The target is the protein archease.

Target sequence: MMPAFETFEHGADVGVRGFGNTLEEAFANGAKAMFSVMVDIERVEAKDTFEIECSSYDLETLFVEWLNRLLTLAGTERVVFSEFRVHIKDYNLKALALGERFDPKRHEPSVEVKGATYSMLKVEKKNHQFMAQCVVDV

Starting nanobody, numbered sequentially rather than by an antibody scheme: EVQLVESGGGLVQPGRSLTLSCAASGSITDEHVDGWYRQAPGKQRELVAAIWWESGAYADSVKGRFTISRDNAKNSIYLQMNSLRPEDTALYYCARYVEFLGRELYWGQGTQVTVSS

Structure prediction before any mutation:
């Protein structure tokens, strides 16, 4: 049974990988992987919601845009996210991110993610499951 | 612009159930992010539940006990609250995000839920 998400080593940086029965789930779980790098995601409560919209030229570049839009929003609003609901039509993404204001005492911050990159970027379907991955700079 | 009017609050005993309703003055579509927030005395407003398309999302404190739903034909959003606890005592607000330009919410005046013996 595949996990919802995982991380992997990539030199001094970190790879993030999301899985799902749908493309949207894989994108959501890829975002969860990314925030799990930065904080103890189990300690992040869904106290507020935020809307995200982005688009790109294909699914792989859409995944990178998705992650980078989340990083920008998290930084601007000073929040961290733990749950995501994603809706994709063609190469247009709309999403709901759930989380709360960043609390360094409770969220146990680890490393800052500076951005999602095109390194190891892949979005694919194998055996009726979707996977989305890339390397994020730390 | 939309007006949101909450109803269904009241005084209930712990362990009981209550259904909150929210009437929206304009059309409801699946693309709207609608939800319920609550504010207890002396605390900040916090998310209870949100609905977008058919997906419900919930605060950890209410997962498994509360269910959000909406009926687009009736322009109504609902919160089914089961197994109520004294900690659920609060003023409950129906809310909708304004798209794209910020994190502003339309919300009404609220409906009081009090859970007490």
């Amino acid at each position: 049974m595949m996990p919802a998400f995982e991380t992997f080593e990539h030199g001094a940086d970190v790879g993030v990988r999301g899985f799902g029965n749908t493309l949207e789930e894989a994108f959501a779980n890829g975002a969860k992987a990314m925030f799990s790098v930065m904080v103890d995601i189990e300690r992040v409560e869904a106290k507020d919601t935020f809307e995200i919209e982005c688009s790109s030229y294909d699914l792989e570049t859409l995944f990178v845009e998705w992650l980078n839009r989340l990083l920008t929003l998290a930084g601007t609003e000073r929040v961290v996210f733990s749950e995501f609901r994603v809706h994709i039509k063609d190469y247009n993404l709309k999403a709901l991110a759930l989380g709360e204001r960043f609390d360094p005492k409770r969220h146990e911050p680890s490393v800052e993610v500076k951005g999602a990159t095109y390194s190891m970027l892949k979005v694919e379907k194998k055996n009726h499951q979707f996977m989305a991955q890339c390397v994020v700079d730390v | 612009e939309v007006q949101l009017v909450e109803s269904g609050g009241g005084l209930v005993q712990p362990g009981r159930s209550l259904t909150l309703s929210c009437a929206a003055s304009g059309s409801i579509t699946d693309e709207h992010v609608d939800g319920w927030y609550r504010q207890a005395p002396g605390k900040q407003r916090e998310l209870v539940a949100a609905i977008w398309w058919e997906s419900g999302a919930y605060a950890d404190s209410v997962k498994g006990r509360f269910t959000i739903s909406r009926d687009n034909a009736k322009n109504s959003i609902y919160l089914q609250m089961n197994s109520l606890r004294p900690e659920d005592t609060a003023l409950y607000y129906c809310a909708r995000y304004v798209e794209f330009l910020g994190r502003e919410l339309y919300w009404g005046q609220g409906t009081q839920v009090t859970v007490s013996s």

All structures and binding outcomes described here were computed, and none came from an experiment.

The first step changed the binder's Gly56 to Thr in CDR2 and Tyr97 to Arg in CDR3. The calculation favored the pair, which became the running best. Thr56 kept glycine's backbone hydrogen bond to target Arg85. Arg97 gave up tyrosine's hydrogen bonds to target Thr49 but stayed against target Glu51, where a positive charge may have been welcome. Neither substitution could be credited alone.

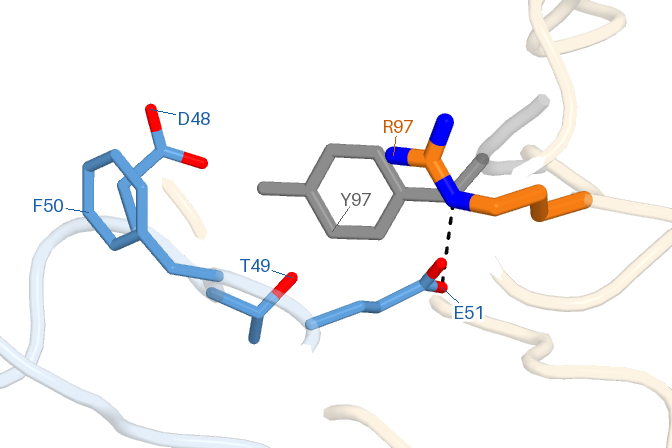
Tyr97 to Arg is shown beside target Asp48, Thr49, Phe50 and Glu51, with the old side chain gray, the new one orange and target residues blue. These views use one predicted model apiece and draw its polar contacts as dashes; the text follows the consensus of the predictions, so the two can differ.

Next came Leu105 to Arg in CDR3, which was strongly favored and carried forward. Leucine had made no lasting contact with the target, whereas arginine formed a salt bridge with target Asp48. The long, positively charged side chain probably helped by reaching an acidic group that leucine could not pair with.

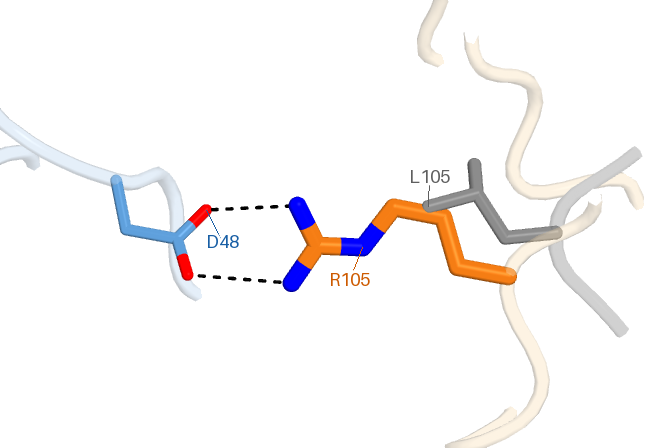
Leu105 to Arg is shown with target Asp48.

The third step combined Ser55 to Asp in CDR2 with Glu99 to Tyr in CDR3. It was disfavored, and the running best stood. Asp55 still lay against target Arg85 and added a hydrogen bond to target His87. Tyr99 grazed target Glu51, where glutamate had lacked a steady partner, while binder Phe100 lost its contact with target Ile52. An added hydrogen bond evidently did not guarantee a better design.

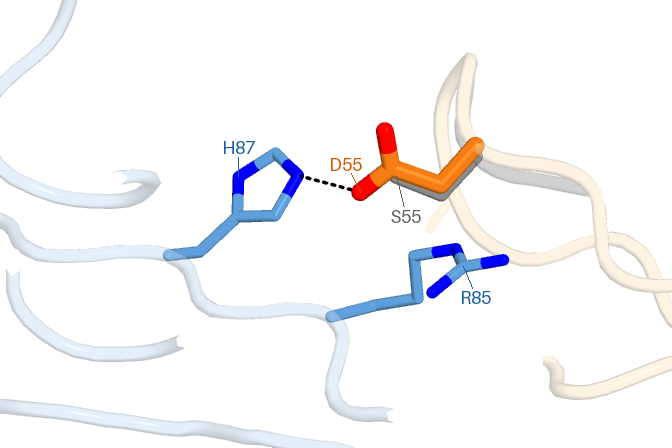
Ser55 to Asp is shown near target Arg85 and His87.

Gly102 to Ser, in CDR3, made no appreciable difference and was not kept. Glycine had no stable contact, serine only brushed target Glu51, and binder Phe100 came away from target Ala95. A small polar side chain seemed to offer little here.

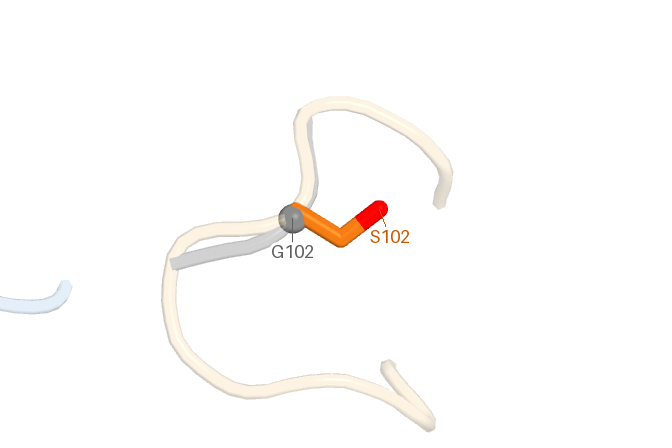
Gly102 to Ser is shown with no target residue near enough to draw.

The fifth step, Glu99 to His, was strongly disfavored by the calculation and discarded. The variant could not be placed reliably on the target. Because Glu99 had held no steady contact with the target, the contacts did not explain the loss.

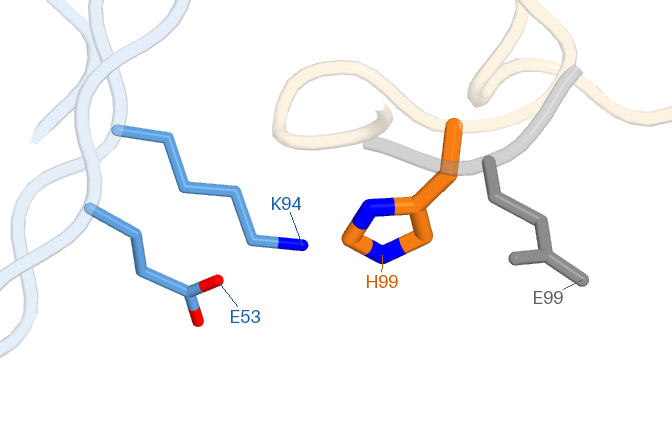
Glu99 to His is overlaid on the earlier design's pose, near target Glu53 and Lys94.

Trp53 to Leu, in CDR2, was favored and joined the running best. Both side chains rested against target His87, so a large aromatic ring was not needed for that contact. The smaller leucine may have fitted more easily, although the unchanged partner left the reason uncertain.

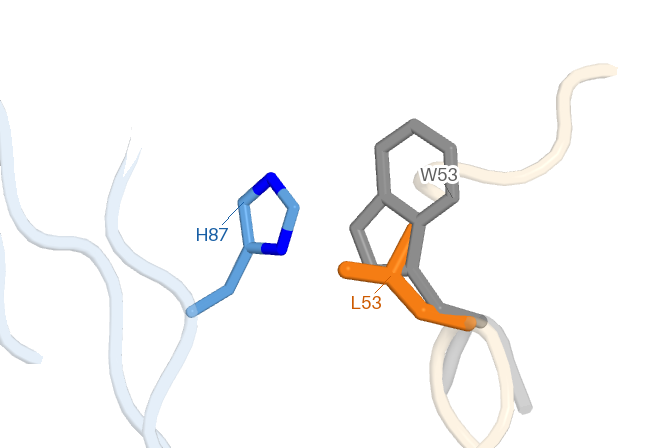
Trp53 to Leu is shown beside target His87.

The seventh step made two CDR3 substitutions, Arg97 to Tyr and Leu101 to Tyr. The calculation disfavored them, and neither was kept. Tyr97 hydrogen-bonded to the backbone of target Thr49, and binder Tyr37 also gained a hydrogen bond to that residue, but the salt bridge that Arg97 had by then formed with target Glu51 disappeared. Leu101 had lain along target Glu51, Ile52 and Glu53, whereas Tyr101 met only Glu53. Either loss could have outweighed the new bonds.

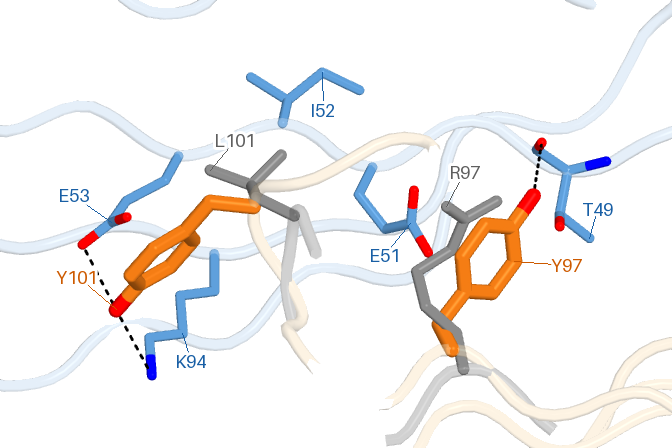
Leu101 to Tyr and Arg97 to Tyr are shown with target Thr49, Glu51, Ile52, Glu53 and Lys94.

Trp52 to Ser, in CDR2, was heavily disfavored and set aside. The tryptophan had covered target His87, Lys94, Ala95 and Leu96, and with serine the model found no dependable arrangement of the complex. Serine is far too small to replace an indole ring spread across neighboring strands, which suggested that Trp52 was an anchor.

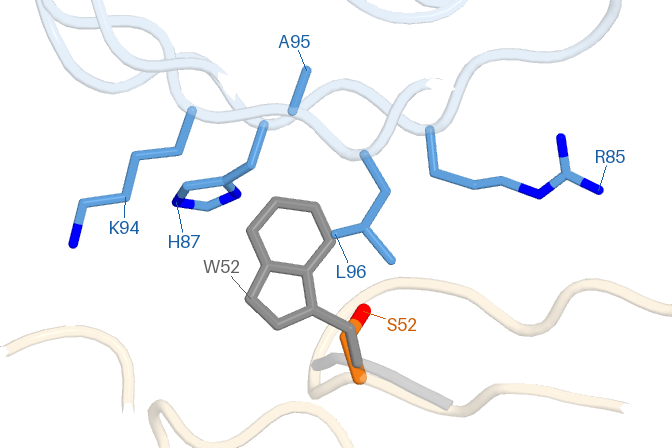
Trp52 to Ser is overlaid on the earlier design's pose, among target Arg85, His87, Lys94, Ala95 and Leu96.

In the ninth step, Ala50 to Val in CDR2 came out about level with the running best and was not adopted. Alanine had only just reached target Thr49. Valine sat against both Thr49 and Leu96 of the target, and binder Phe100 also met that leucine. There was apparently room for a larger nonpolar group, but filling it brought no predicted gain.

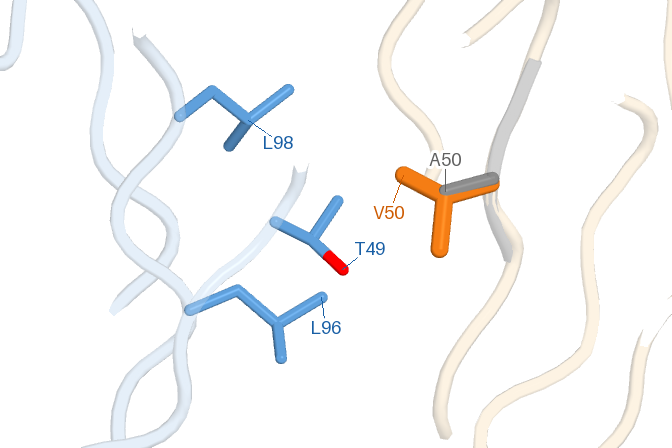
Ala50 to Val is shown with target Thr49, Leu96 and Leu98.

Asp34 to Met, in CDR1, was favored by the calculation and became part of the running best. Neither residue steadily touched the target, but contacts shifted elsewhere. Binder Arg97 and Arg105 gained hydrogen bonds to target Thr49, the former through the target's backbone, and binder Arg103 gained a salt bridge to target Glu77. Binder Glu31 lost its salt bridge to target Lys94, and binder Phe100 left target Ile52. The benefit was presumably indirect, perhaps because removing a negative charge freed the CDR3 arginines to engage the target.

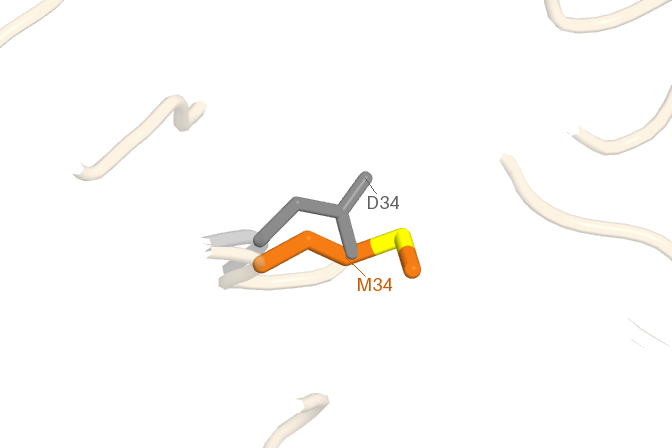
Asp34 to Met is shown with no target residue within drawing range.

The eleventh step, Phe100 to Asp in CDR3, was strongly disfavored and dropped. The phenyl ring had leaned on target Glu51 and Lys94, while aspartate found no lasting partner. Binder Trp52 also lost target His87, and binder Leu101 lost target Ile52 and Glu53. New polar contacts, from binder Glu31 to target Lys94 and binder Arg103 to target Thr49, did not compensate. The ring seemed to support the packing around it as well as its own.

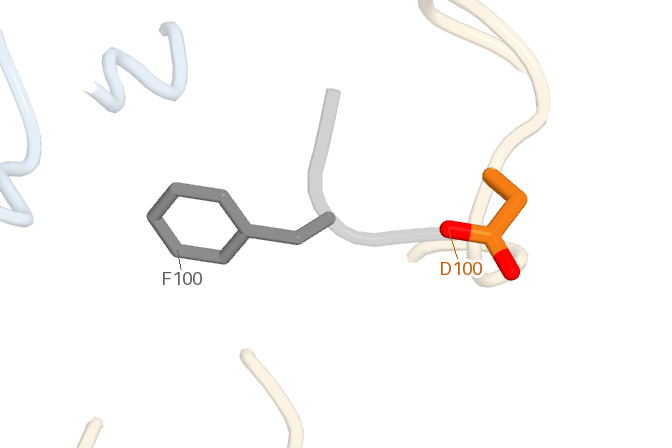
Phe100 to Asp is shown with the old binder laid onto the new pose and no target residue close enough to draw.

Ala57 to Arg in CDR2 was then paired with Leu101 to Ile in CDR3. The calculation strongly disfavored the combination, leaving the running best unchanged. Ala57 had touched target Leu98, and Leu101 had touched target Ile52 and Glu53, but the variant had no trustworthy placement. A bulky charge beside a leucine, or isoleucine's branching close to the backbone, could each have spoiled the fit.

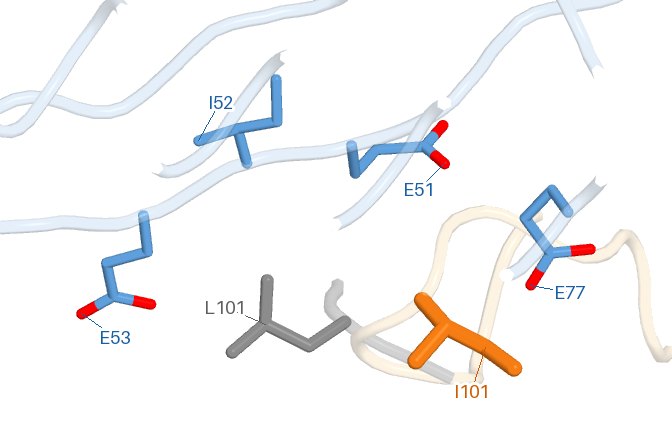
Leu101 to Ile is overlaid on the earlier design's pose, near target Glu51, Ile52, Glu53 and Glu77.

The thirteenth step, Arg97 to Leu, was neither favored nor disfavored, so arginine stayed. Leucine remained against target Glu51 but lost the salt bridge to it and the hydrogen bond to the backbone of target Thr49. Binder Arg103 took over that backbone bond while releasing target Glu77, and binder Tyr37 settled against target Asp48. Charge at position 97 therefore looked dispensable, perhaps because packing persisted and the neighbors adjusted.

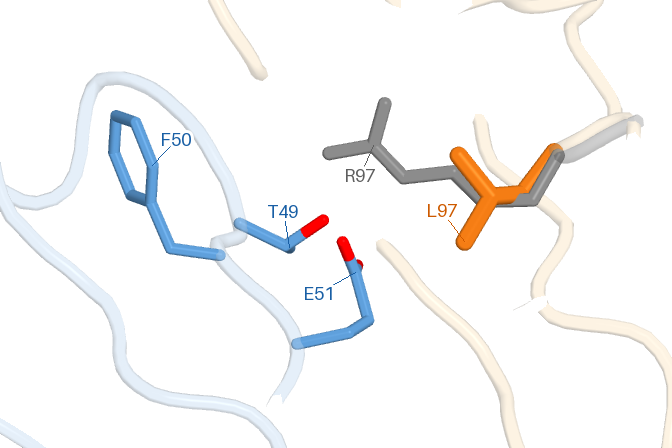
Arg97 to Leu is shown with target Thr49, Phe50 and Glu51.

Glu31 to Leu in CDR1, together with Arg103 to Met in CDR3, was heavily disfavored and not retained. Glu31 had by then only skimmed target Lys94, whereas Arg103 had lain against target Phe50 and formed salt bridges with target Glu51 and Glu77. The variant's position on the target was left uncertain. Losing those bridges was a plausible cause, but the step did not separate the two substitutions.

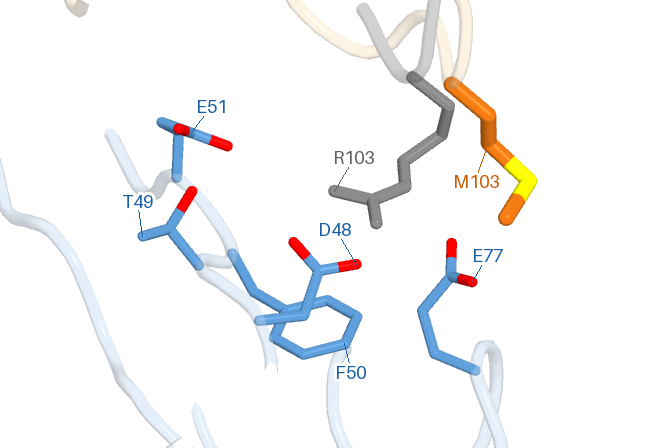
Arg103 to Met is overlaid on the earlier design's pose, with target Asp48, Thr49, Phe50, Glu51 and Glu77.

The fifteenth step joined Ala50 to Glu with Arg97 to Tyr, and was strongly disfavored and discarded. No convincing complex emerged. Glutamate would have put a charge near target Thr49, where alanine and valine had both been tolerated, and tyrosine could not keep arginine's salt bridge to target Glu51. Since Leu97 had managed without that bridge, the new charge or tyrosine's bulk seemed a likelier cause.

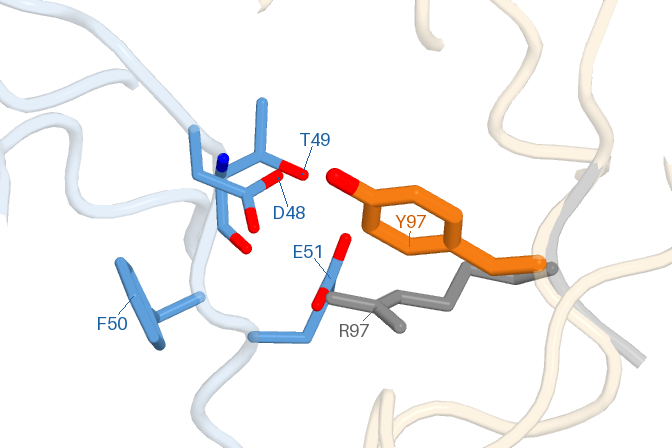
Arg97 to Tyr is overlaid on the earlier design's pose, beside target Asp48, Thr49, Phe50 and Glu51.

Arg103 to Lys left the prediction essentially unchanged and was not carried forward. Lysine kept the salt bridge to target Glu77 but not arginine's contacts with target Phe50 and Glu51, while binder Phe100 gained a contact with target Leu96. A positive charge within reach of Glu77 may have been this position's main contribution.

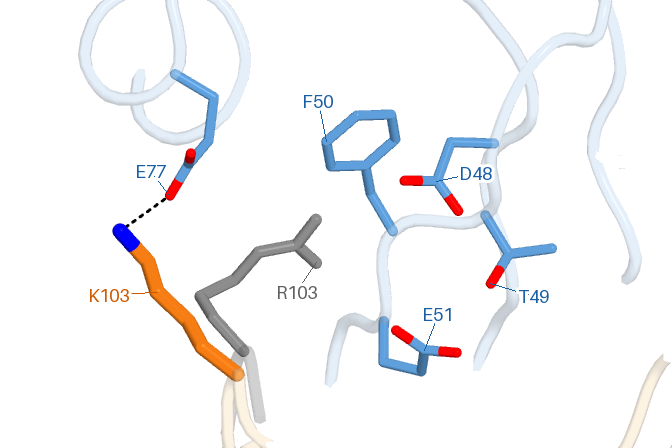
Arg103 to Lys is shown with target Asp48, Thr49, Phe50, Glu51 and Glu77.

The seventeenth step, Arg105 to Gly, was strongly disfavored by the calculation and rejected. Glycine retained neither the salt bridge to target Asp48 nor the hydrogen bond to target Thr49. Binder Arg97 switched from target Glu51 to Asp48, and target Lys94 lost binder Phe100 while regaining binder Glu31. As in the comparison with leucine, Asp48 appeared best served by an arginine at position 105.

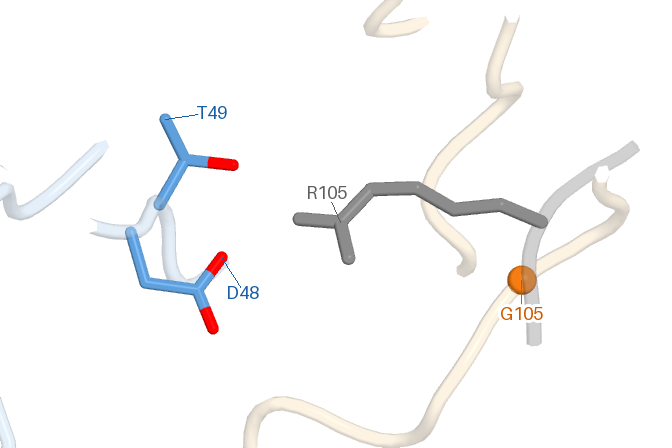
Arg105 to Gly is shown beside target Asp48 and Thr49.

The best design overall was the one reached at the tenth step, carrying Asp34 to Met, Trp53 to Leu, Gly56 to Thr, Tyr97 to Arg and Leu105 to Arg. The calculation strongly favored it over the start and modelled its interface with confidence.

Final nanobody: EVQLVESGGGLVQPGRSLTLSCAASGSITDEHVMGWYRQAPGKQRELVAAIWLESTAYADSVKGRFTISRDNAKNSIYLQMNSLRPEDTALYYCARRVEFLGRERYWGQGTQVTVSS

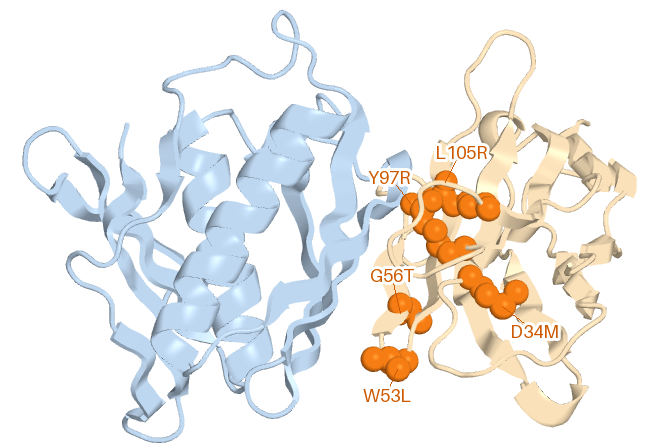
The whole final complex is shown with the target pale blue, the binder pale orange and the side chains that differ from the start as orange spheres.

Taken together, the predictions favored a binder that brought positive charge to archease's acidic Asp48, Glu51 and Glu77 and laid large nonpolar side chains across its strands. The clearest preferences in the binder were arginine at 105 for target Asp48, tryptophan at 52 over target His87 and Lys94 to Leu96, and phenylalanine at 100 against target Glu51 and Lys94. Arginine or lysine served at 103, and arginine or leucine at 97. Leucine was preferred to tryptophan at 53, and methionine to aspartate at 34. The binder's framework residues Tyr37, Leu47 and Lys63 also made contacts but were never varied.

The predictions argued against small side chains at binder positions 52 and 105, aspartate at 100 and histidine at 99. They also cautioned against replacing Leu101, neutralizing position 103 or placing a charge at 50 or 57, although that evidence came only from paired substitutions.